# Substitutions in an antibody Fv directed at large ribosomal subunit protein eL14

Target, eukaryotic eL14: MVFERFVEIGRVAFVAVGKNRGTLCAIVDVIDQKRALVDGPCTGFPRQQIRLKKLHLTSFKIRIPHSARTGTVRKAWEKAEVEKKWRATTWAKKLAAKKRKANMTDFDRYKLMRAKQKRTRIINTEVNKLKKAKKEAAAAK

Starting Fv (VH and VL, each numbered sequentially): VH: QVQLVQSGAEVKKPGASVKVSCKAFGYTSTLSRVHWVRQAPGQGLEWVGWIFTSSGWTNYAQKFQGRVTMTRDTSISTAYMELSRLRSDDTAVYYCARGDYDGDYDLIWGQGTMVTVSS VL: DIQMTQSPSSVSASVGDRVTIACRASESEYDFVNWYQQRPGKAPQLLIYATDFLESGVPSRFSGSGSGTDFTLTINSLQPEDFATYYCQQDEGAIWTFGGGTKLEIK

Structure prediction before any mutation:
Amino acid sequence: MVFERFVEIGRVAFVAVGKNRGTLCAIVDVIDQKRALVDGPCTGFPRQQIRLKKLHLTSFKIRIPHSARTGTVRKAWEKAEVEKKWRATTWAKKLAAKKRKANMTDFDRYKLMRAKQKRTRIINTEVNKLKKAKKEAAAAK
Amino acid sequence: QVQLVQSGAEVKKPGASVKVSCKAFGYTSTLSRVHWVRQAPGQGLEWVGWIFTSSGWTNYAQKFQGRVTMTRDTSISTAYMELSRLRSDDTAVYYCARGDYDGDYDLIWGQGTMVTVSS
Amino acid sequence: DIQMTQSPSSVSASVGDRVTIACRASESEYDFVNWYQQRPGKAPQLLIYATDFLESGVPSRFSGSGSGTDFTLTINSLQPEDFATYYCQQDEGAIWTFGGGTKLEIK
Repeated sequence: MVFERFVEIGRVAFVAVGKNRGTLCAIVDVIDQKRALVDGPCTGFPRQQIRLKKLHLTSFKIRIPHSARTGTVRKAWEKAEVEKKWRATTWAKKLAAKKRKANMTDFDRYKLMRAKQKRTRIINTEVNKLKKAKKEAAAAK
Repeated sequence: QVQLVQSGAEVKKPGASVKVSCKAFGYTSTLSRVHWVRQAPGQGLEWVGWIFTSSGWTNYAQKFQGRVTMTRDTSISTAYMELSRLRSDDTAVYYCARGDYDGDYDLIWGQGTMVTVSS
Repeated sequence: DIQMTQSPSSVSASVGDRVTIACRASESEYDFVNWYQQRPGKAPQLLIYATDFLESGVPSRFSGSGSGTDFTLTINSLQPEDFATYYCQQDEGAIWTFGGGTKLEIK
């Protein structure tokens, strides 16, 4: 599998654990092998250090210099339209669907299940493409 | 309110070593790089390297590999740059520079330390 | 290694003039530059960070622009205190590379 998601300056990351779970932030520096400095001014996530294992990397990247200031991060985030693009991802839609599921009627649950099955077929097609690309990348090594 | 204060001028002979200090005042975070930059008389700015104050990680310009050592003492908020096997072309003003990782990114420079290498 | 080529090496200008200083990077992958002002006998002072952001307290007559390998610092309506040496600098993963400097002198 060829990964396009590296820990790097400008990478948009998802906070996977803790009280800020579900919040997006940008990586602005790598502090050491285990920690990054992150900043999420557009999502209400204050600039702070965080352990990398608490983050899930997204496919999104914003253009910022190393150690970019909060204002620079905000401007680059808005320019990249990260919020709009995030809402369009299957990952974000899956999270939103989890929230709606708690109070659905039985009929609404059925309709959503059918849509989920269709989406899963599309995702599996894309995953097979990525597996193919990884095999080609590994063979090239 | 933030300030970097460097140690005083030094005069050294070729082959000796010099250690310049850079003490930080008014910073609230230890999560920053302290960069060292030098400037020979009448010349431009030359990056020497950095030290990350929290971890002690360093990165040196290739020109200085093997001759420079950067350290820090977090208990007194002080970074150090030591340059060994001094030559006459190491005569320069040595600056430290530091930002703050709290998102208030005023890059602050120390006042400079003149190091003169002469026989 | 990144190379930063700065031009011109010196400029003579009068108070009130508009001055443009150019800086060219050898590589375009890290296309952000900082600009510094250094007065004689003083440490450098950051003017512009991330190509076009003014540092706190810097007058609006200073502006930066550029992308890729080509960057400029512009000073509109030059003031007596602007006669100094100016450096561009690239920050590639915290590795700093400075241009050779541009000395701005009073005509």

All structures and effects on binding described here come from computation, not from experiment.

## CDR-H3 and the VL loops

The first variant, VH Ser55Asn + VH Asp106Tyr, is predicted to bind more weakly than the starting Fv. VH Ser55 only grazes target Ile31, whereas VH Asp106 forms a salt bridge with target Arg69 that a neutral tyrosine cannot keep. Losing that charge pair is a plausible cause, but the variant has no reliable modelled pose and neither substitution is tested alone.

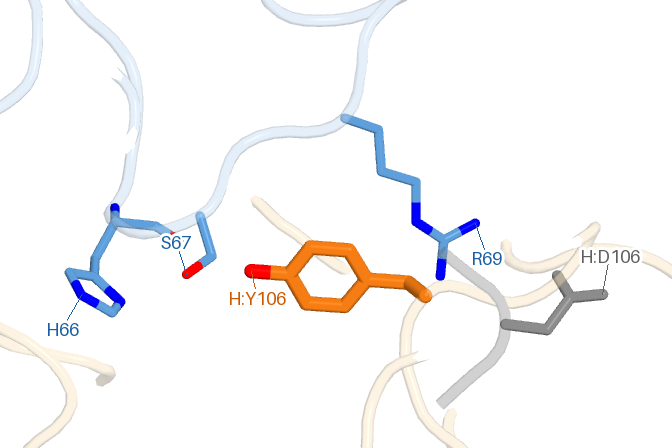
VH Asp106Tyr is laid onto the earlier pose, with the old side chain gray, the new one orange, and target His66, Ser67 and Arg69 blue. Only one of the repeated predictions is pictured each time, with dashes for its possible hydrogen bonds; the text follows the consensus of the predictions, so the two can differ.

VL Ala50Trp + VL Ala94Tyr also scores below the starting Fv, which remains the working design. VL Ala50 lightly contacts target Pro65 and Thr72, and VL Ala94 rests against target His66. Aromatic rings may be too large for spaces occupied by methyl groups, although the model cannot place this variant well enough to show a clash.

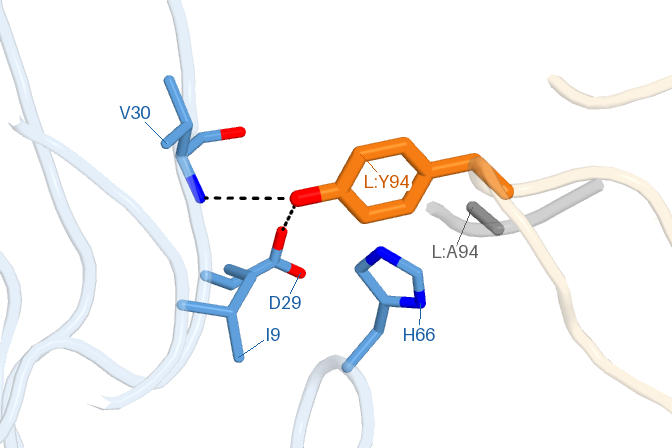
VL Ala94Tyr is shown with target Ile9, Asp29, Val30 and His66.

VL Ala94Gly is predicted to strengthen binding and enters the working design. Removing the methyl group leaves little contact with target His66. Elsewhere, VL Tyr49 gains a hydrogen bond to the backbone of target Arg69, and VL Phe53 loses its packing against target Thr72. The benefit may therefore come from a small adjustment in how VL sits on the target.

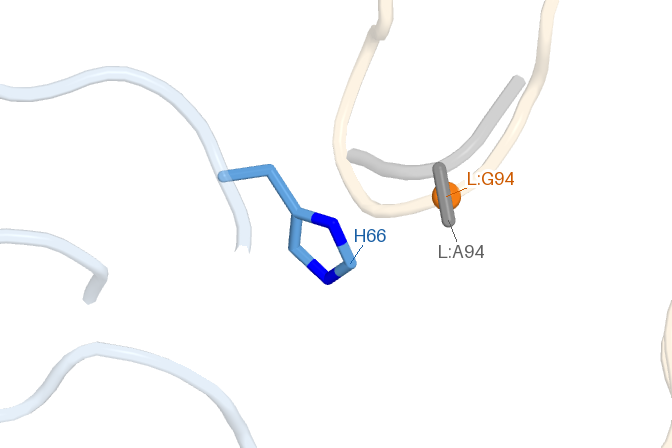
VL Ala94Gly is shown beside target His66.

With VH Asp104Glu + VL Asp31Gly + VL Phe32Leu, the Fv is far less likely to bind, by the model. VH Asp104 has no persistent target contact, but VL Asp31 pairs with target Arg63, and VL Phe32 lies across target Arg63, Ile64 and Pro65. Glycine removes the charge and leucine the flat ring, making CDR-L1 the likelier source of the loss. No dependable pose is available to confirm this.

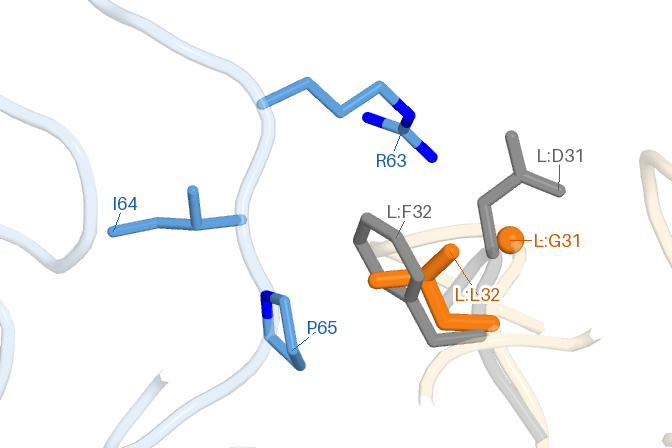
VL Phe32Leu and VL Asp31Gly are laid onto the earlier pose near target Arg63, Ile64 and Pro65.

## Aromatic positions across VH and VL

VH Thr53Ile + VH Tyr101Asn + VL Phe53Glu is predicted to bind more tightly, and all three substitutions are carried forward. VH position 53 has no lasting target contact before or after. VH Tyr101 packs against target Asp29 and Leu37 and hydrogen-bonds to Asp29 and, through its own backbone, to Arg47; asparagine keeps none of these here. VH Leu31 shifts from target Ile31 to Leu37, while VH Ser55 settles against target Ile31 and bonds to its backbone.

At VL position 53, packing against target Lys75 gives way to a hydrogen bond with target Thr72. An acidic side chain plausibly suits this polar, basic helix, but its share of the gain is not isolated.

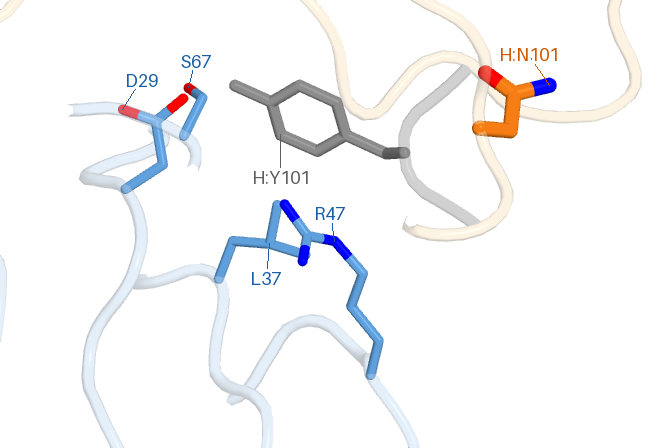
VH Tyr101Asn is shown with target Asp29, Leu37, Arg47 and Ser67.

VL Phe32Glu + VL Gly93Leu scores far below the working design. Glutamate could in principle pair with target Arg63, but it lacks the ring that also covers the nonpolar Ile64 and Pro65. Leucine adds bulk where VL Gly93 just brushes target His66. The variant's pose is uncertain, though another large loss involving VL Phe32 suggests that the ring matters.

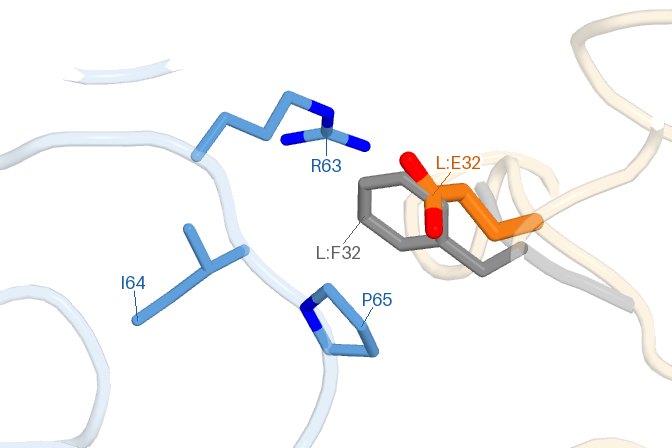
VL Phe32Glu is superposed on the earlier pose beside target Arg63, Ile64 and Pro65.

VH Phe52Leu + VL Gly93Ser leaves predicted binding about the same and is not retained. Leucine preserves the packing against target Ile31, suggesting that an aliphatic group can serve here, and serine only skims target Ile9 and His66. VH Asn101 gains contacts with target Asp29, Leu37 and Arg47. These may be offset as VH Leu31 leaves target Leu37 and Gln49 and VH Ser55 loses its hydrogen bond.

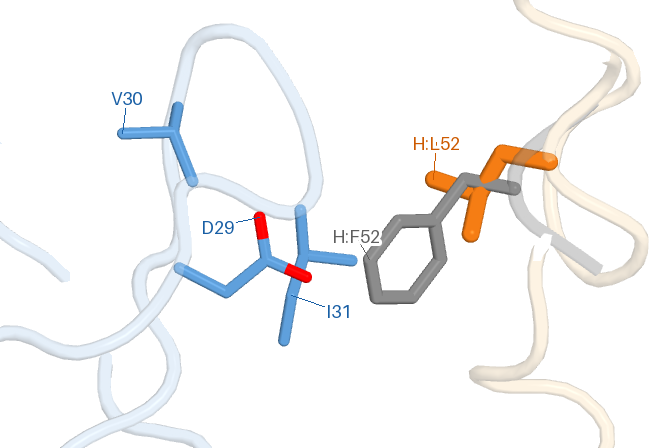
VH Phe52Leu is shown with target Asp29, Val30 and Ile31.

VH Tyr105Asp + VL Glu53Phe is predicted to weaken binding. VH Asp105 keeps the backbone hydrogen bond to target Arg69 but loses the tyrosine's packing against it, and no salt bridge forms in exchange. The restored VL Phe53 touches target Thr72 without the glutamate's hydrogen bond. Either loss could account for the result, which comes despite a new hydrogen bond from VH Asn101 to target Arg47.

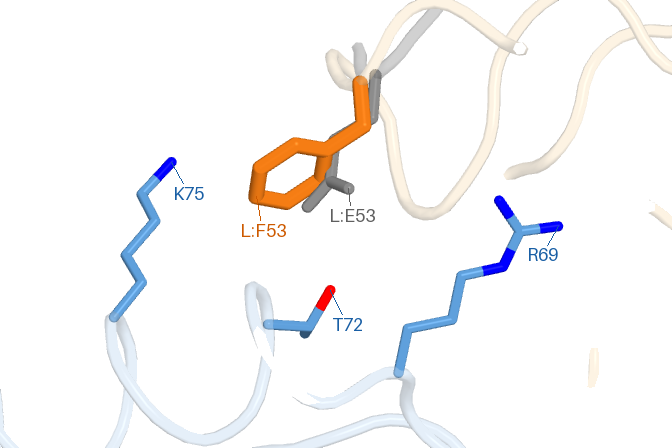
VL Glu53Phe is shown with target Arg69, Thr72 and Lys75.

The variant VL Asp31Glu + VL Phe32Tyr + VL Tyr49Arg is less likely to bind, by the model. Its CDR-L1 contacts look intact: VL Glu31 keeps the salt bridge to target Arg63, and VL Tyr32 retains the ring packing while adding a hydrogen bond to that arginine's backbone. In the framework, however, VL Arg49 loses the tyrosine's bond to the backbone of target Arg69 and brings a positive charge close to that residue. Repulsion is the likeliest explanation.

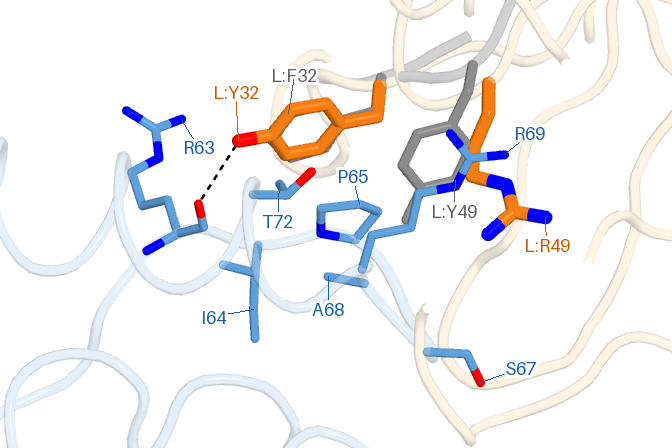
VL Phe32Tyr and VL Tyr49Arg are shown with target Arg63, Ile64, Pro65 and Arg69.

## Contacts around the target strands and His66

VH Ser54Asn + VL Asp31Ile scores above the working design and replaces it. VH Ser54 scarcely reaches target Ile31 and Arg35, whereas the longer asparagine forms a hydrogen bond with Arg35. VL Ile31 gives up the salt bridge to target Arg63 and barely meets it, but VL Tyr30 now packs against that arginine, and VH Leu31 regains target Ile31. The new contacts together appear to outweigh the lost charge pair.

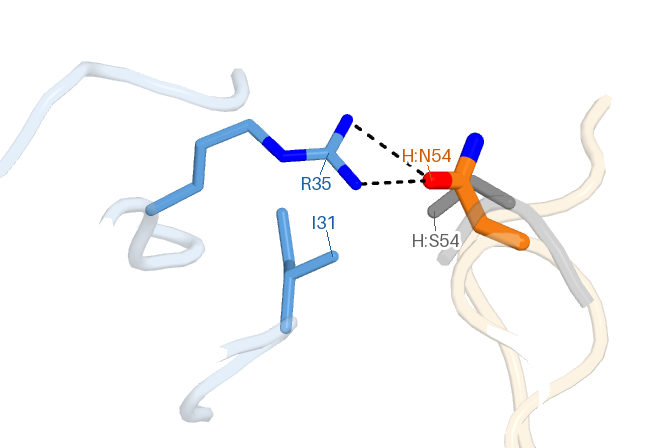
VH Ser54Asn is shown with target Ile31 and Arg35.

VH Asp102Ile scores about level with the working design and is not kept. Aspartate makes only a glancing contact with target Arg47, while isoleucine packs against both Leu37 and Arg47. Meanwhile, VH Gly103 loses its backbone hydrogen bond with target Thr70, and VH Asp104 bonds to target Ser67 but approaches the like charge of target Asp29. Gains and losses along CDR-H3 may cancel.

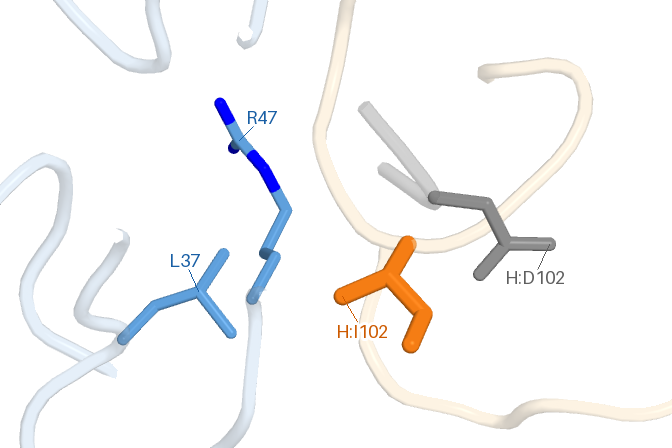
VH Asp102Ile is shown with target Leu37 and Arg47.

The reversion VL Gly94Ala makes no appreciable difference to predicted binding, so glycine stays. The methyl group again rests against target His66, but VH Arg33 loses its hydrogen bond to the same histidine. The earlier advantage of glycine thus seems to depend on the surrounding sequence.

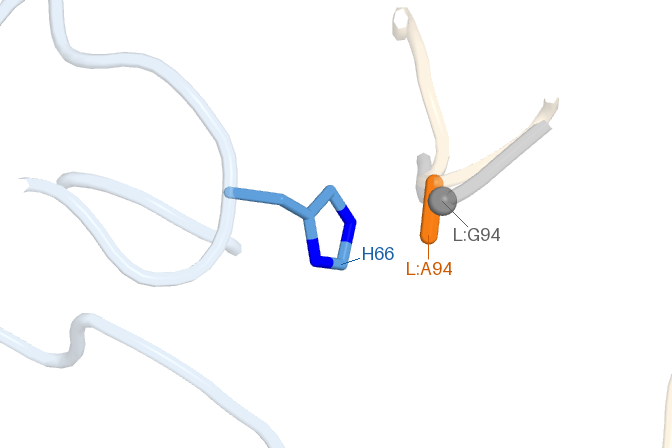
VL Gly94Ala is shown beside target His66, with the old binder laid onto the new pose.

VH Leu31Trp + VH Asn101Trp is predicted to bind far more weakly. VH Trp31 keeps the leucine's contact with target Ile31 and adds Gln49. VH Asn101 touches target Leu37 and hydrogen-bonds to Arg47; tryptophan covers both, reaches Gln48 and bonds to Arg47 through its own backbone. These broader contacts do not explain the loss, although fitting two bulky rings may carry a cost.

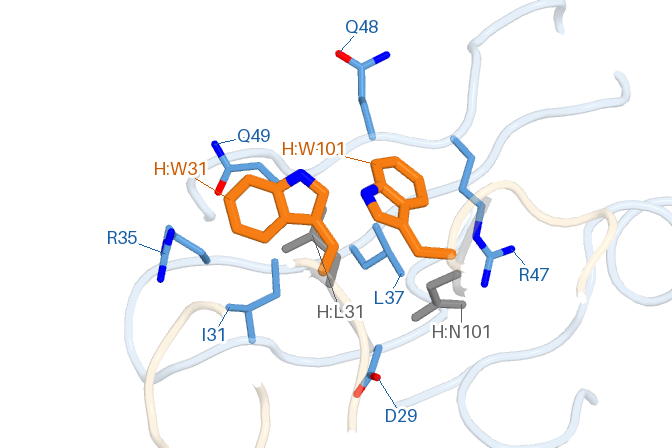
VH Asn101Trp and VH Leu31Trp are shown with target Ile31, Leu37, Arg47, Gln48 and Gln49.

VH Arg33Lys + VL Gly93Asn is more likely to bind, by the model, and becomes the working design. Lysine reproduces the arginine's salt bridge to target Asp29, along with its hydrogen bond and packing at target His66. VL Asn93, like glycine, hardly contacts that histidine. VH Phe52 gains packing against target Asp29, while VL Tyr30 leaves target Arg63. A slimmer cation may fit better, but the contacts offer no clear explanation.

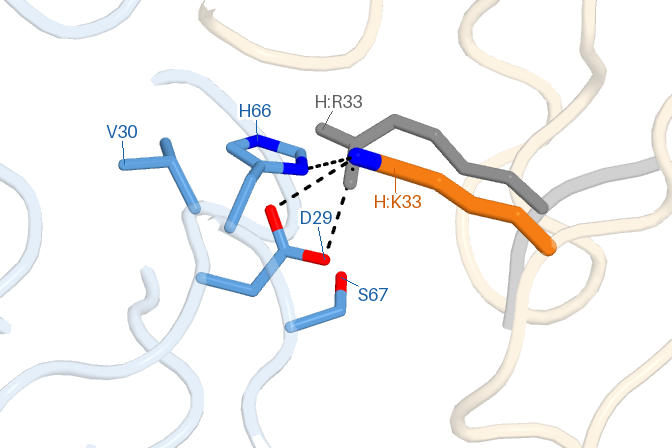
VH Arg33Lys is shown with target Asp29, Val30, His66 and Ser67.

## CDR-H1 and other contact loops

VH Leu31Ile + VH Trp57His + VH Gly103Pro scores below the working design. VH Ile31 preserves the packing against target Leu37 and Gln49. The smaller VH His57 loses the tryptophan's contacts with target Asp32 and Gln33. VH Pro103 touches target Arg47 and Thr70 but lacks the glycine's backbone bond to Thr70, perhaps because proline has no amide hydrogen and restricts the loop. VH Asn54 also switches from target Arg35 to Gln49, so several causes are possible.

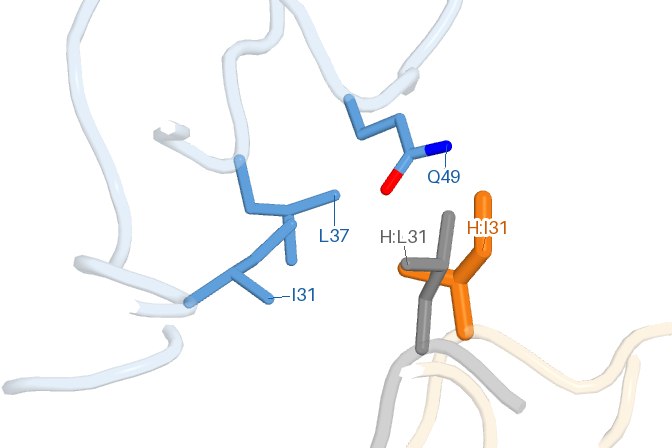
VH Leu31Ile is shown with target Ile31, Leu37 and Gln49.

VH Leu31Arg + VL Ile31Leu is predicted to weaken binding greatly. VH Arg31 still lies against target Leu37 and Gln49. VL Ile31 packs against target Arg63 in the working design, whereas leucine only grazes it, and VH Phe52 loses its contact with target Asp29. These changes seem small for so large an effect; placing a charge against nonpolar Leu37, on an already basic target, may contribute.

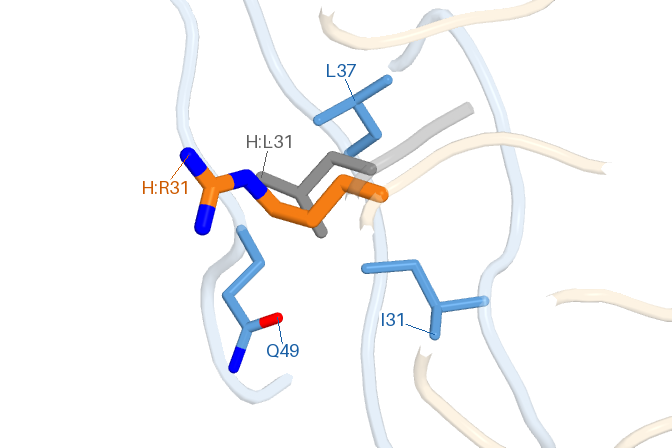
VH Leu31Arg is shown beside target Ile31, Leu37 and Gln49.

## The complete interface

The best design overall carries VH Arg33Lys + Thr53Ile + Ser54Asn + Tyr101Asn and VL Asp31Ile + Phe53Glu + Gly93Asn + Ala94Gly. It scores far above the starting Fv, and its interface is modelled with confidence.

Final Fv: VH: QVQLVQSGAEVKKPGASVKVSCKAFGYTSTLSKVHWVRQAPGQGLEWVGWIFINSGWTNYAQKFQGRVTMTRDTSISTAYMELSRLRSDDTAVYYCARGDNDGDYDLIWGQGTMVTVSS VL: DIQMTQSPSSVSASVGDRVTIACRASESEYIFVNWYQQRPGKAPQLLIYATDELESGVPSRFSGSGSGTDFTLTINSLQPEDFATYYCQQDENGIWTFGGGTKLEIK

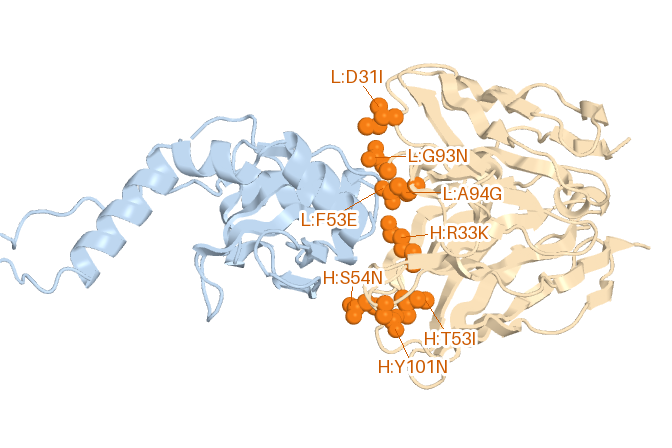
The final complex is shown with the target pale blue, the binder pale orange and the side chains that differ from the start as orange spheres.

Along the target's Arg63–Arg69 loop, the predictions favor aromatic side chains: VL Phe32 over target Arg63, Ile64 and Pro65, and VL Tyr49 and VH Tyr105 against target Arg69. They favor complementary charges at particular sites, with VH Lys33 facing target Asp29, VL Glu55 facing Arg69, and VL Glu53 bonding to Thr72 and pairing with Lys75. Target Arg63 does not appear to need an acidic partner.

On and beside the target strands, the favored arrangement has a medium-sized hydrophobic residue at VH 31, a nonpolar one at VH 52, small hydrogen-bonding residues at VH 54 and 55, and tryptophan at VH 57. Glycine at VH 103 allows a backbone bond with target Thr70, and VL 94 accommodates glycine or alanine.

The predictions argue against removing the ring at VL 32, placing a cation beside target Arg69, introducing tryptophan or arginine at VH 31, and adding large rings at VL 50 and 94. Because most of these substitutions come in combinations, their individual costs remain inferences. Extra contact alone does not ensure tighter predicted binding to eL14.